Side-chain substitutions in a minibinder against the FdxN element excision controlling factor protein

The target is the bacterial FdxN element excision controlling factor protein.

Target sequence: MDKLNHYRKIIHQILVPYSQIIYNNADIQNRLAFDPQNDQYLVISEGWQQNQRYHDCLIHLEIINEKIWVQCDNTEDGITKELLSAGIAKEDIVLGFHEPKIRQYTGFAVA

Starting sequence of the 92-residue minibinder: SSEFVSPPLREAVDEILANHGAEAVPIIERALREGEFSEKQRRYLEEFAAIAGKSAGSHSEADKDRAAELLAYFLTISAGRELRRQLIDLLN

Co-folded model of the target and the binder:
């Protein structure tokens, strides 16, 4: 299995459990939206909270130029530790939700 | 629980604590009033503000280490975009 196919497997393994989270006190559910052909991997939180529509991106990962771009991460602790623990090199992770000048401080790749 | 702190981040935190602590405190306090953070994240911001609010030159190595860990944590999540932008802008 080449590096990118290994990374795609890791992304699947990390993101699927988020769709299985049960939220107490809210009618909210996480949905997976994967487009593997274009390497787009989203987790969407959607539902209703006290008669108000909740709809937001929880996680958006994208593979660009053989690196994993974290385009959105609204989890409490972030998913980068999970990516690293699964064996993804930190040189292959870009925190895309930061403007480029901020990325130099993250310890991950800038691009 | 400890975050990786890159050398550029440690240098940035040392600069903020040494030269911009008085400016950093109101930035963090505004984020606490206006931002959407979890209780854990709010406690982290309160801890960071307490460290930044100490007199310049009075920070222990433990203060600097902890402040760097706290900022490193906020660099790994999307929450607090305005907070991070304002803190980093102090370095200009």
């Amino acid at each position: 299995m080449d590096k990118l196919n290994h990374y795609r497997k890791i992304i699947h393994q990390i993101l699927v459990p988020y769709s299985q989270i049960i939220y107490n006190n809210a009618d909210i559910q996480n949905r997976l939206a994967f487009d593997p052909q274009n390497d787009q991997y989203l987790v969407i939180s959607e539902g209703w909270q006290q008669n108000q529509r909740y709809h937001d991106c929880l996680i958006h990962l994208e593979i660009i130029n053989e690196k994993i771009w974290v385009q959105c991460d609204n989890t409490e602790d972030g998913i980068t530790k999970e990516l690293l623990s699964a064996g993804i090199a930190k040189e292959d992770i870009v925190l895309g939700f930061h403007e480029p000048k901020i990325r130099q401080y993250t310890g991950f790749a800038v691009a | 629980s400890s975050e990786f702190v890159s050398p550029p981040l440690r240098e940035a935190v040392d600069e903020i604590l040494a030269n911009h602590g008085a400016e950093a405190v109101p930035i963090i306090e505004r984020a606490l009033r206006e931002g959407e953070f979890s209780e854990k994240q709010r406690r982290y911001l309160e801890e960071f503000a307490a460290i930044a609010g100490k007199s310049a030159g009075s920070h222990s190595e433990a203060d600097k280490d902890r402040a760097a860990e706290l900022l490193a944590y906020f660099l790994t999540i999307s929450a607090g975009r305005e907070l991070r932008r304002q803190l980093i802008d102090l370095l200009n």

All structures and binding effects described here are model predictions rather than measurements, and experiments might show something different.

(1) The first round makes the binder substitution Arg81Gln in helix 4, where the arginine hydrogen-bonds to the backbone of target Phe97. Predicted binding is essentially unchanged, and the starting design is kept. The shorter glutamine only grazes Phe97, which suggests that the lost hydrogen bond contributes little.

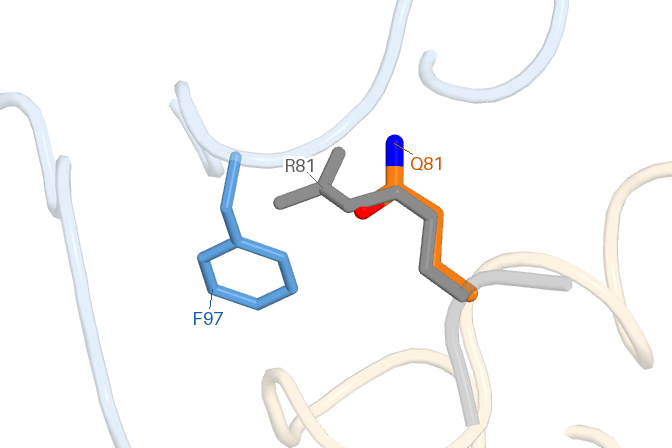
Binder substitution Arg81Gln beside target Phe97, with the old side chain in gray, the new one in orange and the target in blue. Only one of the repeated predictions is pictured each time, with dashes for its possible hydrogen bonds; the discussion ignores those that don't recur across predictions.

(2) Leu9Val + Ile77Phe alters a leucine in binder helix 1 that rests on target Tyr105 and a loop isoleucine that lies against target Asp77. The pair is predicted to bind far worse than the best design so far and is discarded. Val9 still meets Tyr105, while Phe77 reaches target Gly78 as well as Asp77. Elsewhere, binder Phe4 shifts, binder Glu3 loses its salt bridge to target Lys81, and binder Ser38 loses its hydrogen bond to target Glu76. The bulky ring may disturb the fit, but the shorter valine could also be responsible.

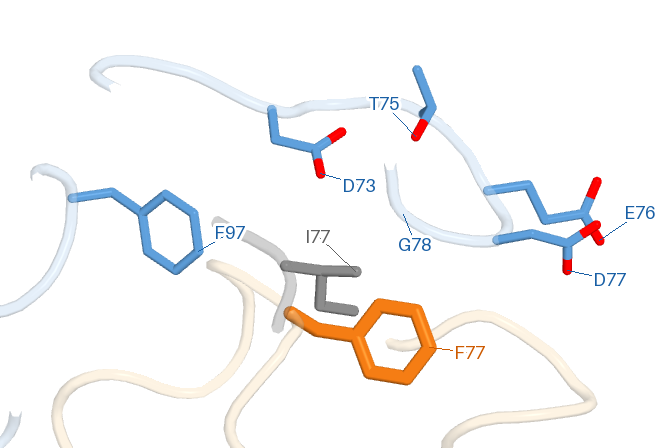
Binder substitution Ile77Phe with target Asp73, Glu76, Asp77, Gly78 and Phe97.

(3) Ile77Ser + Ala79Gln replaces the same isoleucine beside target Asp77, along with a helix 4 alanine that only brushes target Asn74. The variant comes out far behind in the prediction and is dropped. Ser77 makes only marginal contact with target Asp73, Thr75 and Phe97, and Gln79 engages Asn74 no more than alanine does. Loss of the isoleucine's packing is the likelier cause, although the two effects are not separated.

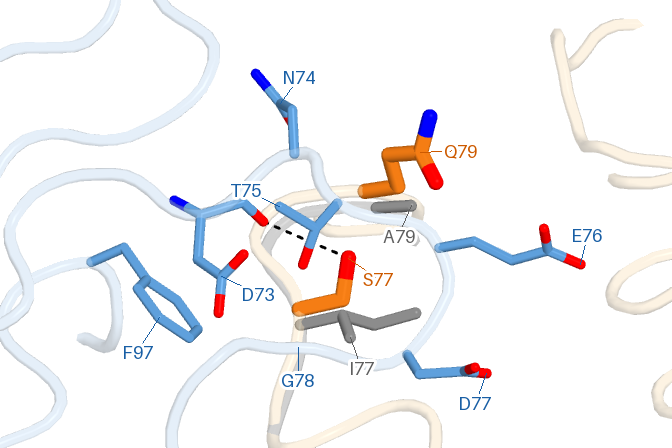
Binder substitutions Ile77Ser + Ala79Gln with target Asp73, Asn74, Thr75, Asp77 and Phe97.

(4) Phe4Leu changes a residue in the binder's N-terminal loop that lies on target Gly107. The prediction is about level with the best design so far, so phenylalanine stays. Leu4 rests on target Lys81 instead, binder Glu3 trades its salt bridge with that lysine for a backbone hydrogen bond to target Lys90, and binder Leu91 meets target Tyr105. The loop appears to have alternative placements of similar value.

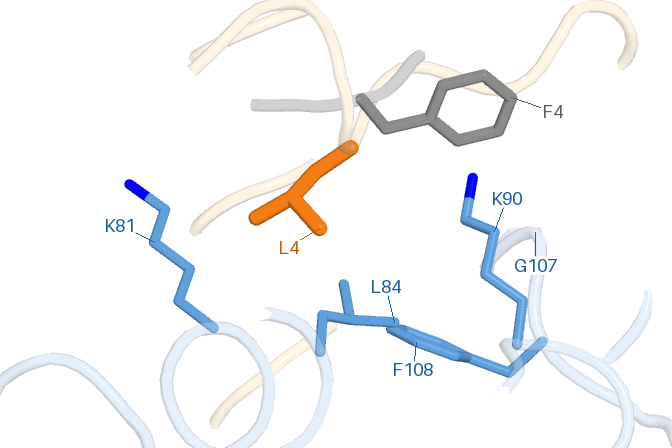
Binder substitution Phe4Leu with target Lys81, Leu84, Lys90, Gly107 and Phe108.

(5) Ser78Phe replaces a helix 4 serine that sits against target Asp73 and hydrogen-bonds to its backbone through both main chain and hydroxyl. The substitution is predicted to diminish binding and is not kept. Phe78 preserves the bond between the backbones and spreads over target Cys72, Asp73, Asn74 and Phe97, but it has no hydroxyl. The broader contact apparently fails to compensate for a well-placed hydrogen bond.

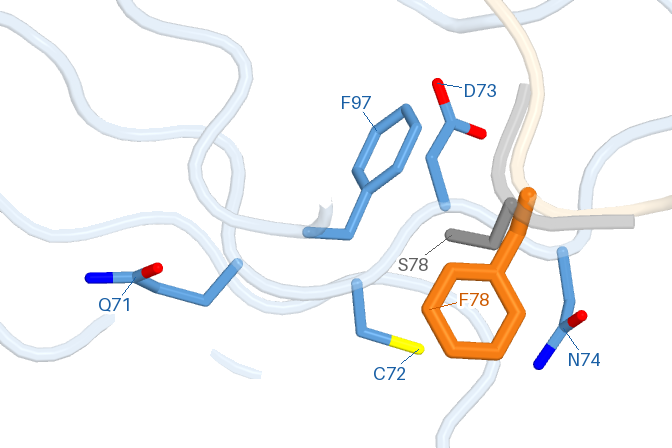
Binder substitution Ser78Phe with target Cys72, Asp73, Asn74 and Phe97.

(6) Thr76Asn acts on binder helix 3, where the threonine lies near target Asp77, Thr80, Leu95, Phe97 and Phe108, among others, without firmly engaging any. The variant is predicted to bind better and becomes the best design so far. Asn76 hydrogen-bonds to target Thr80, probably because its amide reaches farther than the threonine hydroxyl. Binder Tyr73 also gains a hydrogen bond to target Asp77, and binder Phe4 moves onto target Lys81 and Leu84. These gains seem to outweigh losses that include the salt bridge made by binder Glu3.

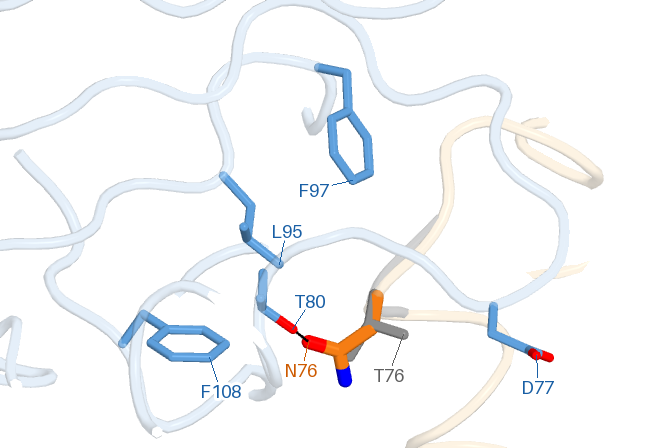
Binder substitution Thr76Asn with target Asp77, Thr80, Leu95, Phe97 and Phe108.

(7) With Asn76 carried forward, Gln41Arg changes a helix 2 glutamine that hydrogen-bonds to the backbone of target Glu76. Predicted binding hardly moves, and glutamine is retained. Arg41 forms a salt bridge with Glu76 and bonds to the backbone of target Thr75 and Glu76, but binder Tyr73 loses its bond to target Asp77 and binder Ser38 no longer rests against Glu76. The gains and losses may simply cancel.

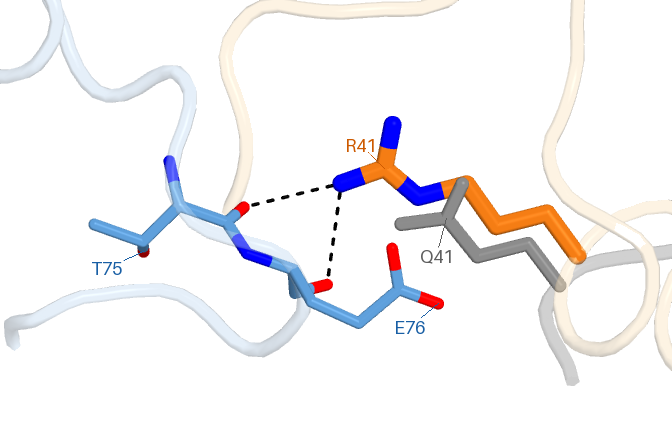
Binder substitution Gln41Arg with target Thr75 and Glu76.

(8) Ile77Asn puts a polar side chain of similar size in place of the isoleucine lying against target Asp77. It comes out behind in the prediction and is set aside. Asn77 hydrogen-bonds to the backbone of target Glu76, but the packing on Asp77 disappears, as does that of binder Ser78 on target Asp73. This isolated change suggests that nonpolar bulk suits the position, despite its acidic surroundings.

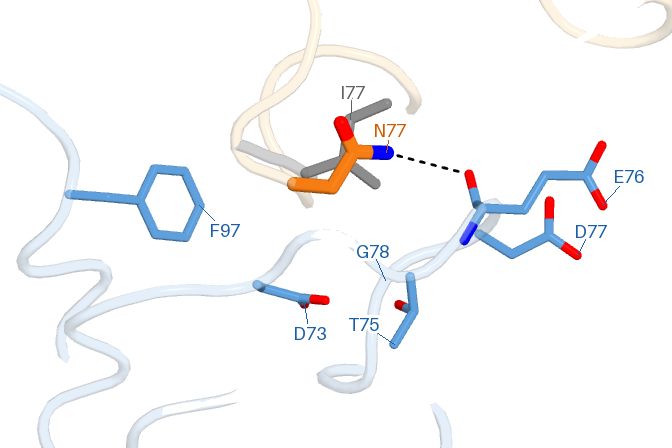
Binder substitution Ile77Asn with target Asp73, Thr75, Glu76 and Asp77.

(9) Lys40His + Ser78Ala alters a helix 2 lysine, which lies along target Glu76 and forms a salt bridge with target Asp77, and the serine bonded to target Asp73. The combination is predicted to bind worse and is not adopted. His40 hydrogen-bonds to Glu76 and Asp77 but offers no salt bridge, as expected of a mostly neutral side chain. Ala78 touches target Phe97 and loses even the backbone bond to Asp73, while binder Leu9 leaves target Tyr105. Either the missing charge or the missing hydroxyl could account for the result.

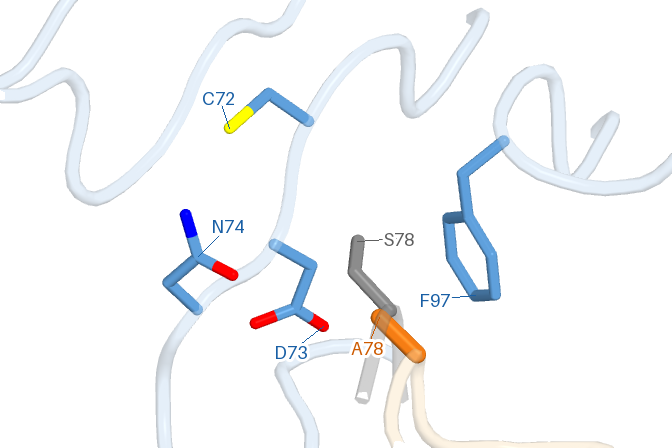
Binder substitution Ser78Ala with target Cys72, Asp73, Asn74 and Phe97.

(10) Leu9Asn + Leu91Tyr replaces leucines in binder helices 1 and 4, both of which touch target Tyr105 in the best design so far. The pair is predicted to diminish binding greatly, and the leucines stay. Neither new residue keeps more than a glancing contact with Tyr105, and binder Phe4 comes away from target Lys81, Leu84 and Phe108. The tyrosine ring probably needs aliphatic neighbors, though the share due to each substitution is unknown.

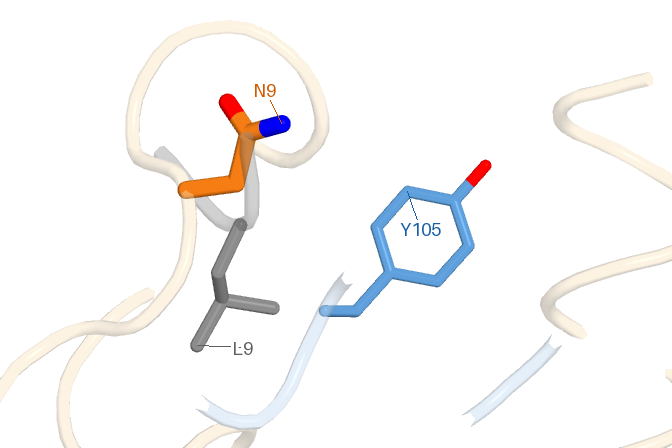
Binder substitution Leu9Asn with target Tyr105.

(11) Arg81Gln returns, now in the design carrying Asn76, where the arginine still bonds to the backbone of target Phe97. The prediction shows no appreciable change, and arginine remains. Gln81 again scarcely reaches Phe97, supporting the inference that this hydrogen bond is dispensable.

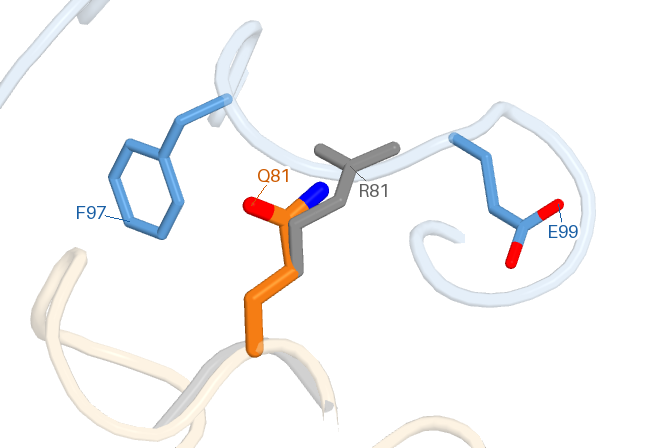
Binder substitution Arg81Gln with target Phe97 and Glu99.

(12) Ile77Thr exchanges the isoleucine on target Asp77 for a smaller, more polar residue that is likewise beta-branched. The variant is predicted to bind worse and is discarded. Thr77 still lies against Asp77, while binder Phe4 loses its packing and binder Glu3 regains its salt bridge to target Lys81. The local contacts do not explain the decline, but it agrees with the phenylalanine, serine and asparagine variants in suggesting that both the size and the nonpolar character of isoleucine matter.

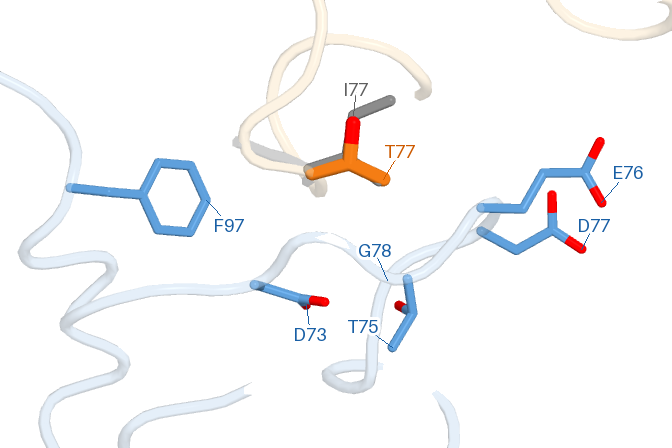
Binder substitution Ile77Thr with target Asp73, Glu76, Asp77 and Gly78.

(13) Phe4Glu + Lys40Tyr removes the ring resting on target Lys81, Leu84 and Phe108, together with the lysine paired with target Asp77. This design falls far behind in the prediction and is dropped. Glu4 finds a salt bridge with target Lys90, and Tyr40 lies on target Glu76 but offers Asp77 only a neutral hydrogen bond. Binder Tyr73 and Asn76 also lose their respective bonds to target Asp77 and Thr80. Removing the positive charge may loosen this whole region, although a contribution from Glu4 cannot be excluded.

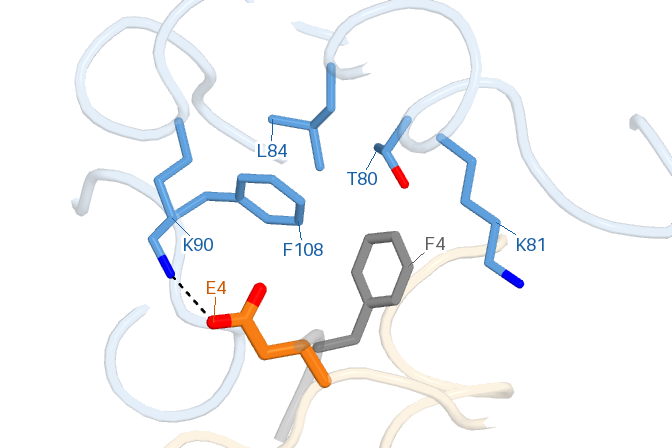
Binder substitution Phe4Glu with target Lys81, Leu84, Lys90 and Phe108.

(14) Lys40Arg + Arg84Ala changes the lysine that contacts target Glu76 and Asp77 and a helix 4 arginine that leans on target His98. The pair is predicted to boost binding, and both substitutions join Asn76 in the best design so far. Arg40 forms salt bridges with both Glu76 and Asp77, plausibly because its broad guanidinium group can span neighboring carboxylates. Ala84 hardly reaches His98, but binder Leu75 now settles against target His98 and Thr106. Binder Glu3 also pairs with target Lys81 as binder Phe4 withdraws. Better charge pairing and closer packing may both help, and neither substitution is tested alone.

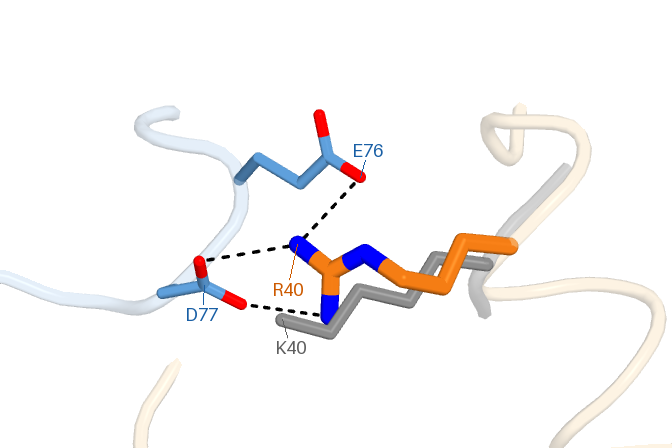
Binder substitution Lys40Arg with target Glu76 and Asp77.

(15) Arg85Glu reverses the charge of a helix 4 residue lying against target Glu99. Predicted binding stays about the same, and arginine is kept. Glu85 hydrogen-bonds to target His98 and the backbone of Glu99, and it touches target Ile102. However, both it and binder Asp89 now sit near the negative charge of Glu99, and binder Tyr73 and Ile77 lose interactions with target Asp77. Repulsion and these losses probably offset the new bonds.

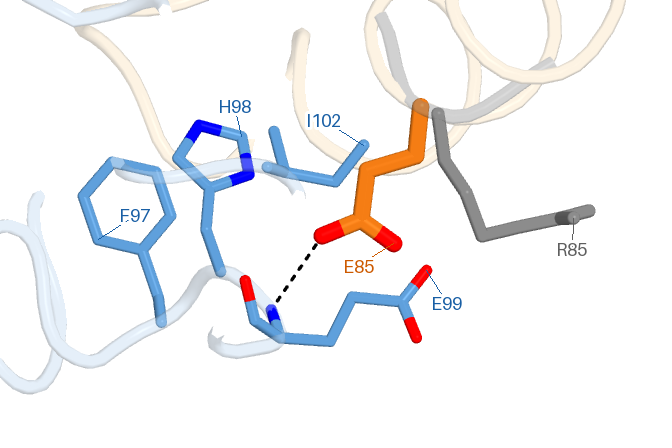
Binder substitution Arg85Glu with target His98, Glu99 and Ile102.

(16) Phe4Ser replaces the N-terminal loop phenylalanine, which has no stable target contact in the best design so far. The outcome is neutral in the prediction, and the substitution is not carried forward. Ser4 likewise finds no lasting partner, so the ring appears unnecessary for the interface in this design.

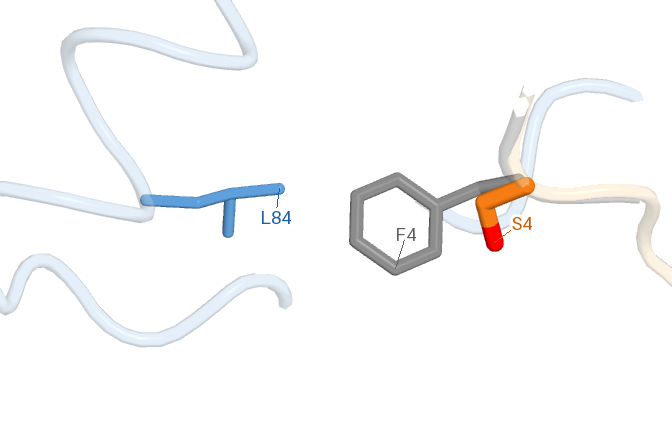
Binder substitution Phe4Ser with target Leu84.

(17) Arg81Lys conserves the charge of a residue that now rests against target Phe97 and His98. The variant is predicted to bind about equally well, and the design is left as it is. Lys81 of the binder touches the same residues. Together with the glutamine results, this suggests that the position does not specifically require arginine.

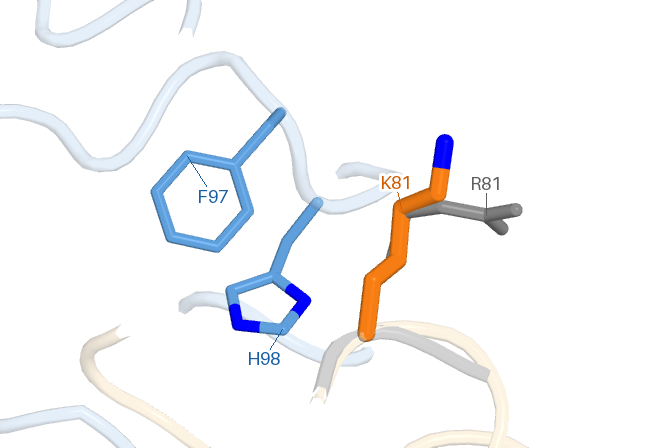
Binder substitution Arg81Lys with target Phe97 and His98.

The best design overall is that of round 14, which carries Lys40Arg + Thr76Asn + Arg84Ala. It is predicted to bind far better than the starting design, and its interface is modelled with confidence.

Final sequence: SSEFVSPPLREAVDEILANHGAEAVPIIERALREGEFSERQRRYLEEFAAIAGKSAGSHSEADKDRAAELLAYFLNISAGRELARQLIDLLN

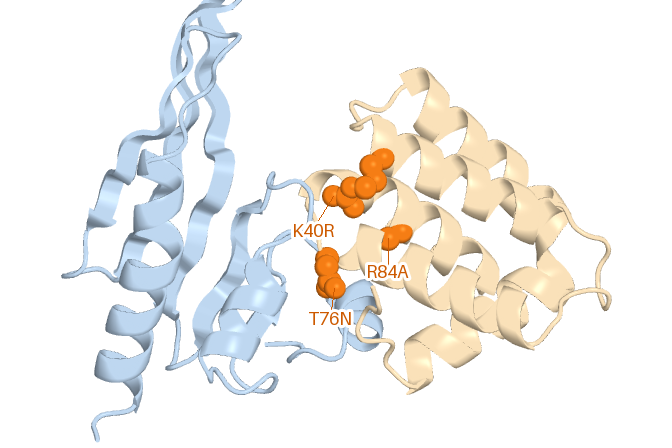
The final complex, with the target in pale blue, the binder in pale orange and the side chains introduced by Lys40Arg + Thr76Asn + Arg84Ala as orange spheres.

The predictions favor a binder that meets the target's acidic loop with positive charge and well-placed hydrogen bonds. Target Glu76 and Asp77 are best served by a cation at binder position 40, arginine in the best design, supported by binder Ser38, Gln41 and Tyr73. Nearby, the binder does best with asparagine at 76 to reach target Thr80, isoleucine at 77 to lie against target Asp77, and serine at 78 to bond with the backbone of target Asp73. A second, largely nonpolar patch surrounds target Tyr105 with binder Pro8, Leu9, Ala12, Leu75 and Ile88. Alanine at binder position 84 is compatible with this arrangement, though its own contribution is unresolved.

The predictions disfavor polar residues at binder position 77 and a bulky ring at 78. On the less direct evidence of paired substitutions, they also disfavor an aromatic residue at 77, alanine at 78, loss of the charge at 40 and more polar replacements for the leucines beside target Tyr105. Binder positions 4, 41, 81 and 85 tolerate the single substitutions tried without predicted gain, and at 41 and 85 the new polar contacts come at the expense of existing ones on the acidic loop.